Client: What stands out on this target, a bacterial plasmid stabilization protein, is a tyrosine on a helical surface, with arginines and acids close by. An aromatic ring, positive charges and negative charges share one patch, so a binder has to satisfy all three. These are the sequences, numbered straight along each chain.
Target: MRLTFHPSVRKDLRGILGYYDERSDSAGDRFYAAFDDARQKIKMAPTQFHLLDDFRRRCDLAKFPYHLVFEIAQDEVFITVLRHNKRHPGLGLRRKRR
Starting nanobody: QVQLQESGGGLEQPGGSLRLSCATSGVTLSGFIMGWYRQAPGKQRELVATFSPGGRTNYADFVEGRFTISRDNAKNTVYLQMNGLRPEDTAVYYCHASDVLDDDTGPEHYWGQGTQVTVSS

The two are predicted to dock like this:
């Protein structure tokens, strides 16, 4: 199944990694590993994740207070949000595929 | 904007050592595969070593345990420690970065200007 990211997700990931890289070599690497694990779980079984509404689903990152929001359309997964669990739940609701 | 600047090259005797540095800006090292490549006169550019997110390293067979790639994320710097230098290691060495996220926009690739390493008997 094809998996793509909204450009904002790529930008946000770089920002979060930069934040953790300033703390230590290992914190950024651990975050990336948790992000990649979540991406692979979504790709493997995207329908096993909780629906937020009619279309969008959520996947939590292990050991970090972040989650991914994504949609499934046909044979594609589109990841629209990467955000901190305490951020406003309306963030990224209007994001569309480019 | 991503910028890569190599330093630490020079002239060395066989068996000697050099440490190359790649100063980076605009790169979050944890989100990129960092690498060193080299190009000798008249030859194609070839991979020397990579440092992937999560800390995985990979080396070309010709390295034979003599070189070590490392990074310091807080300093935004990637290193290549070169020991046991041989005349065949003479080349321009390039720092390289590629984004690990692959989607419809494709991975981004960045190159430094290069630093000359010369090993002469």
């Amino acid at each position: 199944m094809r998996l793509t990211f909204h450009p904002s997700v790529r930008k946000d990931l770089r920002g979060i990694l930069g934040y953790y890289d300033e703390r230590s070599d290992s914190a950024g690497d651990r975050f990336y590993a948790a992000f990649d694990d979540a991406r692979q779980k979504i790709k493997m079984a995207p329908t096993q994740f909780h629906l937020l509404d009619d279309f969008r689903r959520r996947c939590d990152l292990a050991k970090f207070p972040y989650h991914l929001v994504f949609e499934i359309a046909q044979d594609e997964v589109f990841i629209t949000v990467l955000r901190h669990n305490k951020r406003h739940p309306g963030l990224g609701l209007r994001r569309k595929r480019r | 904007q991503v910028q890569l600047q190599e330093s630490g090259g020079g002239l060395e005797q066989p068996g000697g050592s050099l440490r190359l540095s790649c100063a980076t800006s605009g790169v979050t090292l944890s989100g990129f595969i960092m690498g060193w490549y080299r190009q000798a006169p008249g030859k194609q550019r070839e991979l020397v070593a990579t440092f992937s997110p999560g800390g995985r390293t990979n080396y070309a067979d010709f390295v034979e345990g003599r070189f070590t790639i490392s990074r310091d994320n807080a300093k935004n710097t990637v290193y290549l420690q070169m020991n046991g230098l041989r005349p065949e290691d003479t080349a321009v060495y390039y720092c390289h970065a590629s984004d690990v996220l692959d989607d419809d926009t494709g991975p981004e690739h960045y190159w430094g200007q290069g630093t000359q390493v010369t090993v002469s008997s």

Consultant: The tyrosine is target Tyr32. Near it lie Arg10, Arg14, Asp21 and Asp29, with greasy Phe5, Val9 and Leu17 among them. Every structure and every ranking here is computed, not measured, so "better" means only that a model expects better binding. The starting nanobody is the first baseline, and it has no reliably predicted placement on the target.

Client: Start with M34I, in the binder's first CDR loop. What does swapping one greasy side chain for another do?

Consultant: The variant ranks level with the baseline, which stays as it is. Neither Met34 nor Ile34 has a dependable predicted position against the target, so the contacts can't say more. The mutation trades a flexible side chain for a branched one of similar greasiness.

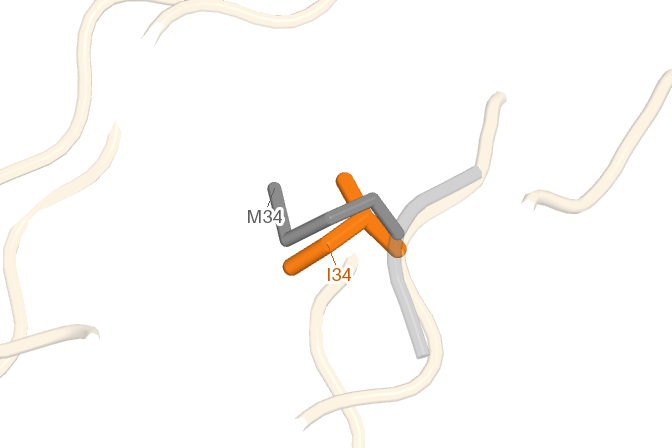
M34I in close-up, with the old side chain gray and the new one orange; no target residue, which would be blue, is close enough to be drawn. Throughout, dashed lines are the polar contacts of just the one model drawn; the discussion ignores those that don't recur across predictions.

Client: Next is L29P/S30T/G54D: two neighbors in the first CDR loop, and a glycine in the second that becomes an acid.

Consultant: This one ranks worse, and the baseline is kept. No side chain involved is placed confidently before or after, so the reason stays open, and the three mutations can't be told apart.

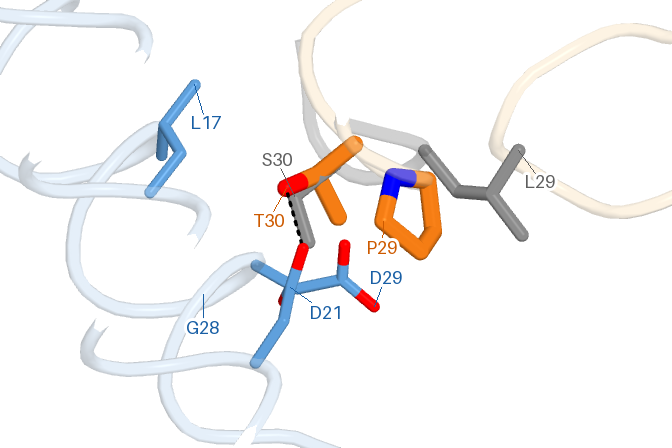
L29P and S30T in close-up, with target Leu17, Asp21, Gly28 and Asp29.

Client: And G54M alone, putting a long greasy side chain where the second CDR loop has none?

Consultant: The calculation disfavors it, so the baseline holds. Since this is a single mutation, the loss belongs to Met54 in this background. The interface is not predicted firmly enough to show why; added bulk at a bare glycine is one possible cause.

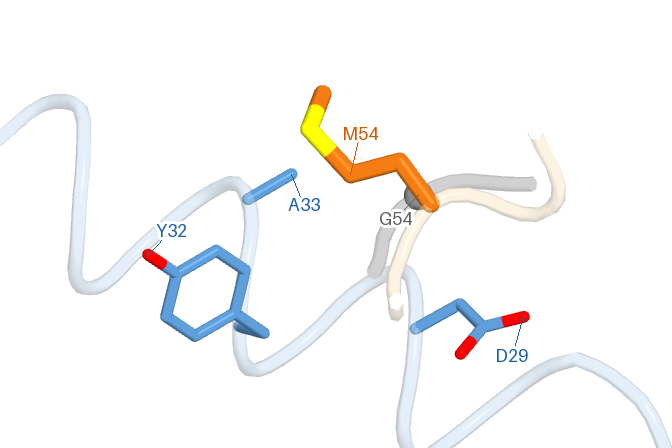
G54M in close-up, with target Asp29, Tyr32 and Ala33.

Client: What about L101F/D103W, which puts two aromatic rings into the third CDR loop?

Consultant: It comes out about even, and the baseline is unchanged. Yet the contacts do change: Phe101 is modelled against target Tyr32, Phe35, Asp36 and Arg39, and Trp103 against Phe5, Arg10 and Leu13. The baseline has no confident contact at either position. New contacts alone evidently don't guarantee a better rank.

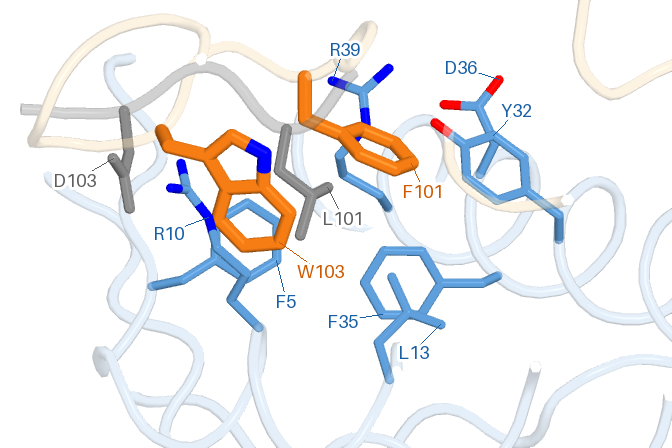
L101F and D103W in close-up, with target Phe5, Arg10, Leu13, Tyr32, Phe35, Asp36 and Arg39.

Client: G31I/F32E/G54R/L101T changes all three CDR loops. Glycines become isoleucine and arginine, a phenylalanine becomes an acid, and a leucine becomes a small polar residue.

Consultant: It underperforms the baseline in silico and is dropped. None of the four positions gains a trustworthy contact. With so many changes at once, no single one can be blamed.

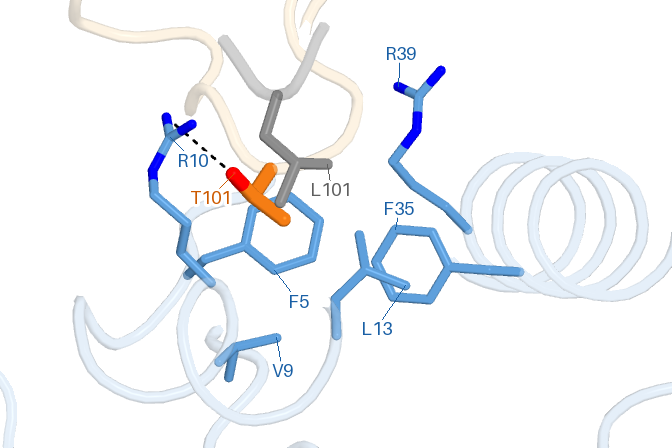
L101T in close-up, with target Phe5, Val9, Arg10, Leu13, Phe35 and Arg39.

Client: D99Y/D104Y turns two acids of the third CDR loop into tyrosines. Does the extra aromatic surface help?

Consultant: No, the variant ranks worse, and the baseline stands. Neither position is placed confidently in either design. One inference is that removing two negative charges is costly beside a target patch that holds arginines.

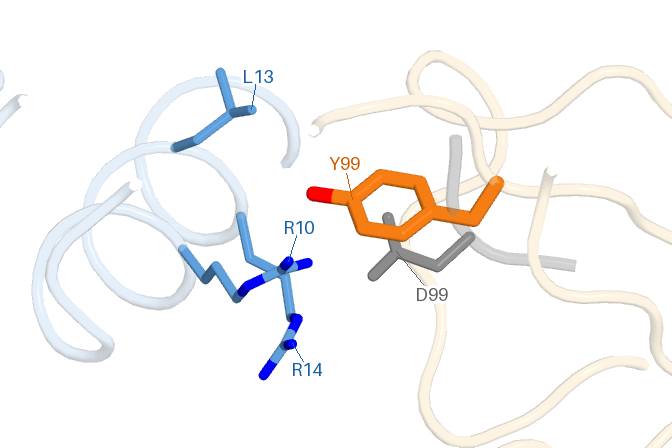
D99Y in close-up, with target Arg10, Leu13 and Arg14.

Client: Now T28I/F32D/L101F/D103W. The aromatic pair in the third CDR loop returns, joined by a greasy residue and an acid in the first.

Consultant: This variant ranks better and becomes the new baseline. Ile28 packs against target Arg14 and Leu17, and Asp32 forms a salt bridge with Arg14. Phe101 lies against Leu13, Tyr32 and Phe35, and Trp103 against Phe5. The aromatic pair without T28I/F32D only matches the starting design, so the gain appears to need the first-loop pair, though not necessarily both of its members. Opposite charges at Asp32 and Arg14 are a plausible contributor.

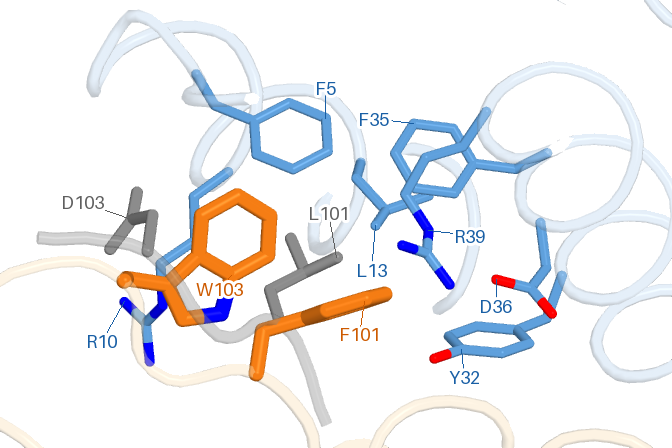
L101F and D103W in close-up, with target Phe5, Arg10, Leu13, Tyr32, Phe35, Asp36 and Arg39.

Client: From that baseline, G26R/F101Y adds a positive charge at the start of the first CDR loop and a hydroxyl to the ring at 101.

Consultant: The modelled interface deteriorates badly, and the baseline is retained. Before the change, Gly26 lightly touches target Arg14 and Phe101 packs on Leu13, Tyr32 and Phe35; afterward neither position is placed with confidence. Arg26 would bring positive charge toward a positive Arg14, a likely problem, but the share due to F101Y is unknown.

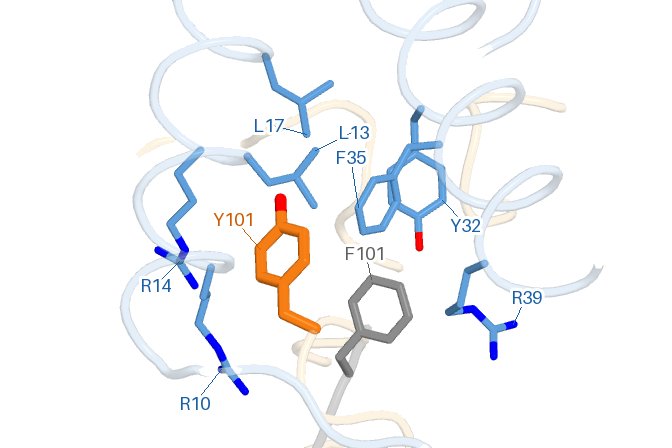
F101Y in close-up, with target Arg10, Leu13, Arg14, Leu17, Tyr32, Phe35 and Arg39.

Client: V100T/T105P stays within the third CDR loop. One mutation makes a side chain more polar, and the other introduces a proline.

Consultant: The calculation favors it, so both mutations enter the baseline. The contacts don't explain the gain: Val100 has only a slight touch on target Tyr32, which Thr100 does not keep, and position 105 has no lasting contact in either design. An indirect effect on the loop is possible, but not shown.

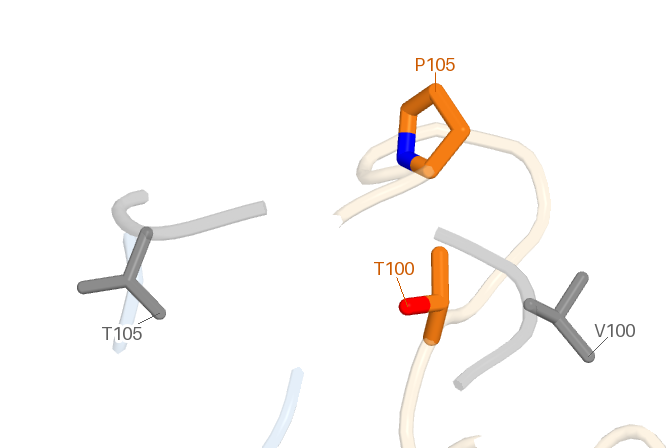
V100T and T105P in close-up, with the old binder laid onto the new pose; no target residue is close enough to be drawn.

Client: S52R/G106I/E108P makes one change in the second CDR loop and two in the third. Does any of them reach the target?

Consultant: None holds a steady contact, before or after, yet the variant outperforms the baseline and replaces it. The gain belongs to the trio, and its cause can't be read from the interface.

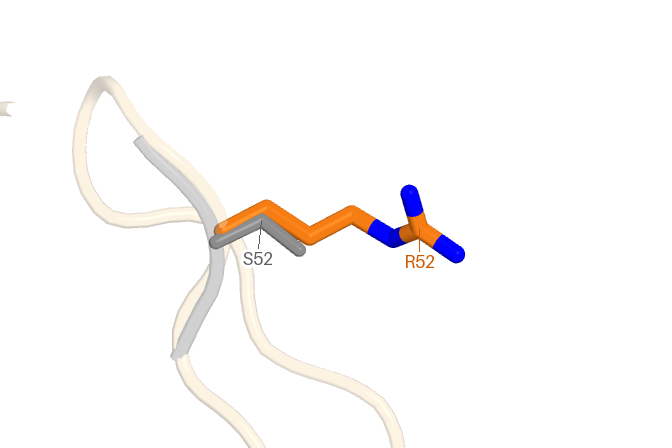
S52R in close-up; no target residue is close enough to be drawn.

Client: I28V/G31R trims a greasy side chain slightly and puts a large charged one on a neighboring glycine.

Consultant: It ranks far worse, so the baseline remains. Val28 still packs on target Arg14 and Leu17, as Ile28 does, and Arg31 gains packing on Tyr32, where Gly31 only brushes Leu17 and Tyr32. But the whole pose shifts. Phe101 gains Arg14 and Leu17, and Asp104 gains Arg10, while Ser30 loses its packing on Gly28 and Asp29, and Pro53 loses Tyr32. The bulk of Arg31 may force that shift, though the two mutations are not separated.

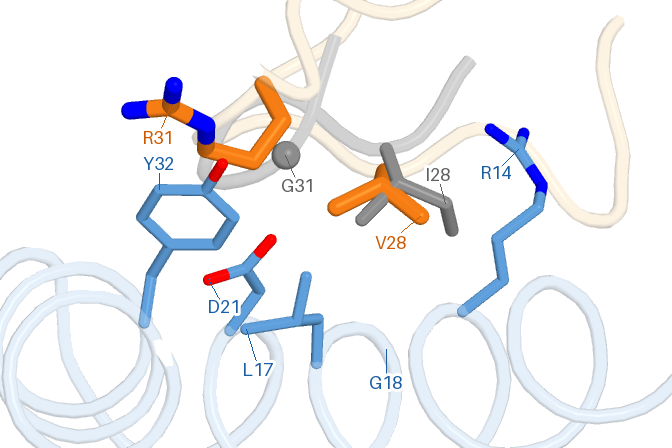
I28V and G31R in close-up, with target Arg14, Leu17, Gly18, Asp21 and Tyr32.

Client: I28T/S30G/P108E restores the starting residues at 28 and 108, and strips the side chain from Ser30.

Consultant: The result is a far worse rank, and the baseline holds. There, Ile28 packs on target Arg14 and Leu17. Ser30 hydrogen-bonds to Asp21 through both its backbone and its side chain, and packs on Gly28 and Asp29. The variant has no confident placement. Losing greasy surface at 28 and the hydroxyl at 30 probably hurts, but their shares are unknown, and Pro108 has no steady contact to lose.

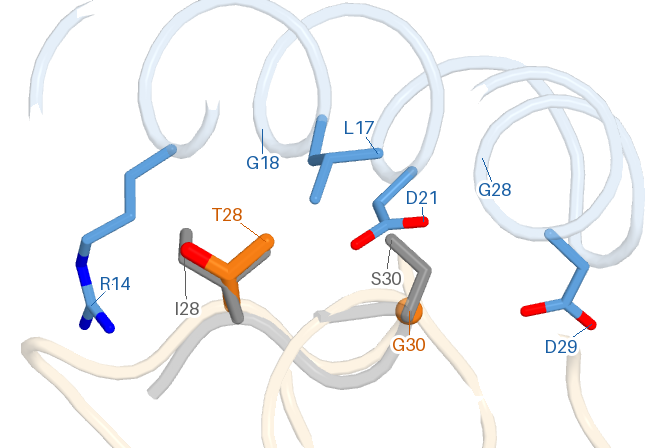
I28T and S30G in close-up, with target Arg14, Leu17, Gly18, Asp21, Gly28 and Asp29.

Client: L29P/D32P places two prolines in the first CDR loop, one of them at the acid.

Consultant: The variant falls far behind, and the baseline is kept. Leu29 only grazes target Asp21, but Asp32 holds the salt bridge with Arg14, and neutral Pro32 cannot. That lost charge is a reasonable partial explanation; the effect of Pro29 is not isolated.

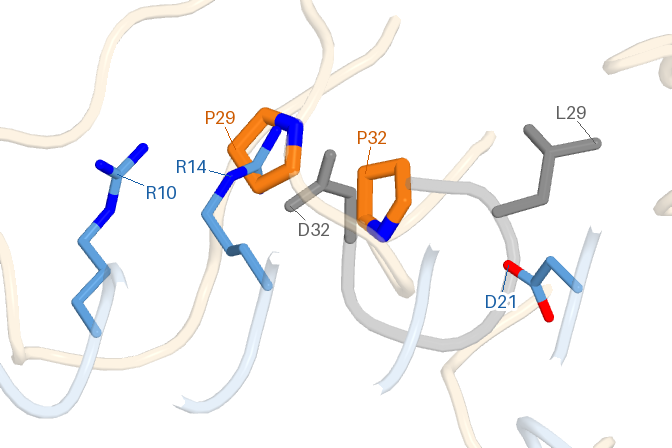
L29P and D32P in close-up, with the variant laid onto the earlier design's pose and target Arg10, Arg14 and Asp21.

Client: G54Y/W103Y is a trade between loops: a new tyrosine in the second CDR loop, and a smaller ring in place of the tryptophan in the third.

Consultant: It ranks worse, and the baseline stays. Tyr54 does gain contacts, packing on target Tyr32 and Ala33 and hydrogen-bonding to Asp36, where Gly54 barely meets Asp29 and Tyr32. But Trp103 packs on Phe5, Val9 and Arg10, and Tyr103 keeps no steady contact. As the pose shifts, Ile28 exchanges Leu17 for Arg10 and Leu13, Gly26 gains a backbone hydrogen bond to Arg10, and Ser30 loses its hydrogen bonds to Asp21. The new contacts seem not to repay the lost ones.

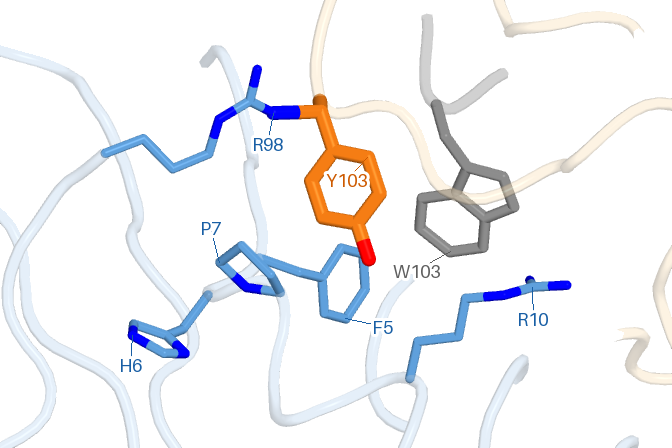
W103Y in close-up, with the old binder laid onto the new pose and target Phe5, His6, Pro7, Arg10 and Arg98.

Client: L29Y/G31R/D32E/F101S keeps the negative charge at 32 but lengthens its side chain. It also adds bulk at 29 and 31 and removes the ring at 101.

Consultant: The calculation strongly disfavors it, leaving the baseline in place. The baseline has the salt bridge from Asp32 to target Arg14, and light touches from Leu29 on Asp21, Gly31 on Leu17 and Tyr32, and Phe101 on Tyr32. None has a confident counterpart in the variant. Keeping an acid at 32 is evidently not enough to offset the rest, but the cause can't be pinned on one mutation.

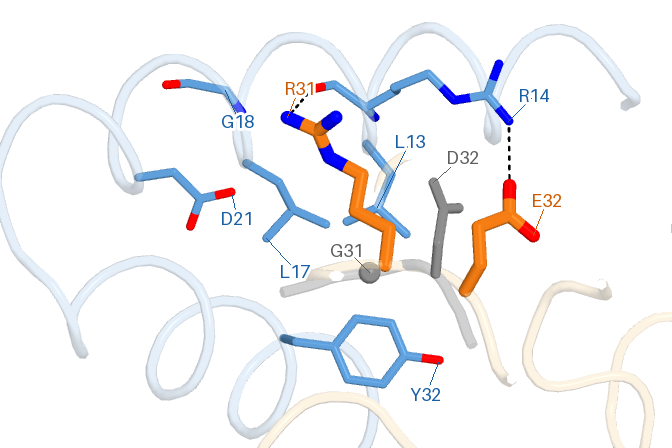
G31R and D32E in close-up, with target Leu13, Arg14, Leu17, Gly18, Asp21 and Tyr32.

Client: M34I again, this time alone on the current baseline. Does the background matter?

Consultant: Here it ranks better and is carried forward, whereas on the starting design it makes no real difference. Neither Met34 nor Ile34 steadily contacts the target, so any benefit is presumably indirect. The same mutation can be worth different amounts in different backgrounds.

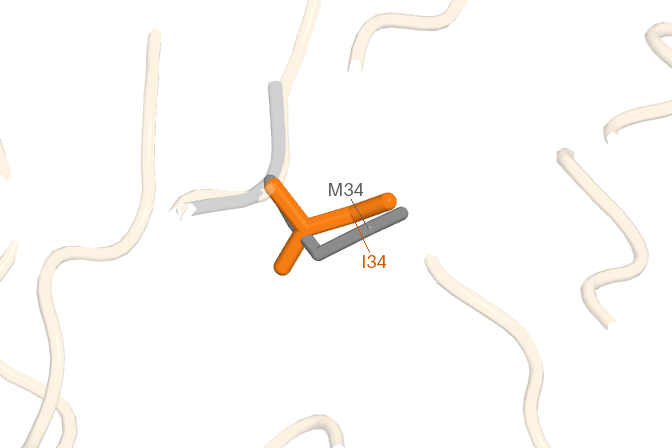
M34I in close-up on the later background; no target residue is close enough to be drawn.

Client: I28D/S30V/D99E/W103Q touches four positions: a greasy one, a hydroxyl, an acid that stays an acid, and the tryptophan.

Consultant: It ranks far worse, and the baseline is unchanged. There, Ile28 packs on target Arg14 and Leu17, Ser30 hydrogen-bonds to Asp21, Asp99 forms a salt bridge with Arg10, and Trp103 packs on Phe5, Val9 and Arg10. The variant has no confident placement. Putting polar side chains where Ile28 and Trp103 offer greasy surface likely contributes, but the four effects are entangled.

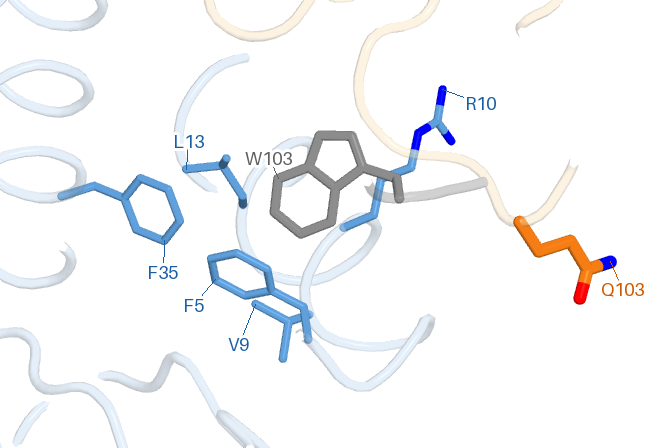
W103Q in close-up, with the variant laid onto the earlier design's pose and target Phe5, Val9, Arg10, Leu13 and Phe35.

Client: Which design leads overall, and what does its interface look like?

Consultant: The leader is the baseline completed by the second M34I, and it ranks far better than the starting nanobody.
Final nanobody: QVQLQESGGGLEQPGGSLRLSCATSGVILSGDIIGWYRQAPGKQRELVATFRPGGRTNYADFVEGRFTISRDNAKNTVYLQMNGLRPEDTAVYYCHASDTFDWDPIPPHYWGQGTQVTVSS

Its predicted interface is confident. Besides the contacts at 28, 30, 32, 99 and 103, Phe101 and Pro53 pack on target Tyr32. The backbones of Gly26 and Leu29 hydrogen-bond to Arg14 and Asp21. In the framework, Arg71 forms a salt bridge with Asp29, and Asn73 hydrogen-bonds to Asp21 and Asp25. One blemish is binder Asp72, which sits near Asp25 with the same charge.

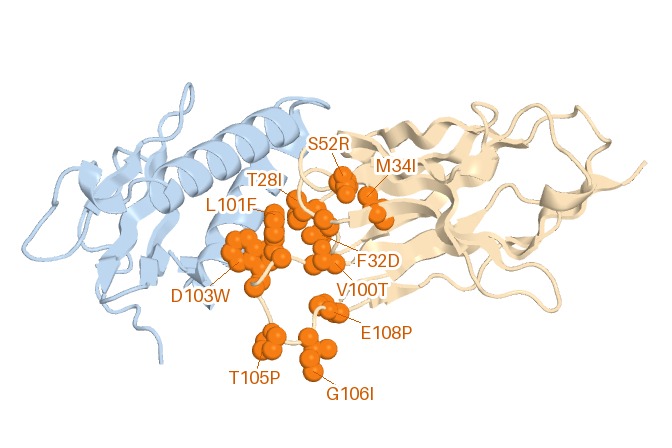
The whole final complex, with the target pale blue, the binder pale orange, and the side chains that differ from the start as orange spheres.

Client: So what does this target want from a binder?

Consultant: The predictions favor acids facing the target's arginines: Asp32 toward Arg14, and Asp99 toward Arg10. Glutamate appears at both positions only in losing combinations, so it is unproven rather than excluded. They also favor a greasy side chain at 28 for Leu17 and the flank of Arg14, a small hydroxyl residue at 30 for Asp21, and aromatic rings at 101 for Tyr32 and at 103 for Phe5 and Val9. For the ring at 103, tryptophan has the best support.

What to avoid is less certain. Methionine at 54 loses on its own; aspartate, arginine and tyrosine there lose only in company. Bulk at 31, positive charge at 26 and proline at 29 also appear only in losing combinations. Finally, residues that never steadily touch the target, such as Ile34, can still shift the predicted rank, so contacts are a guide and not the whole account.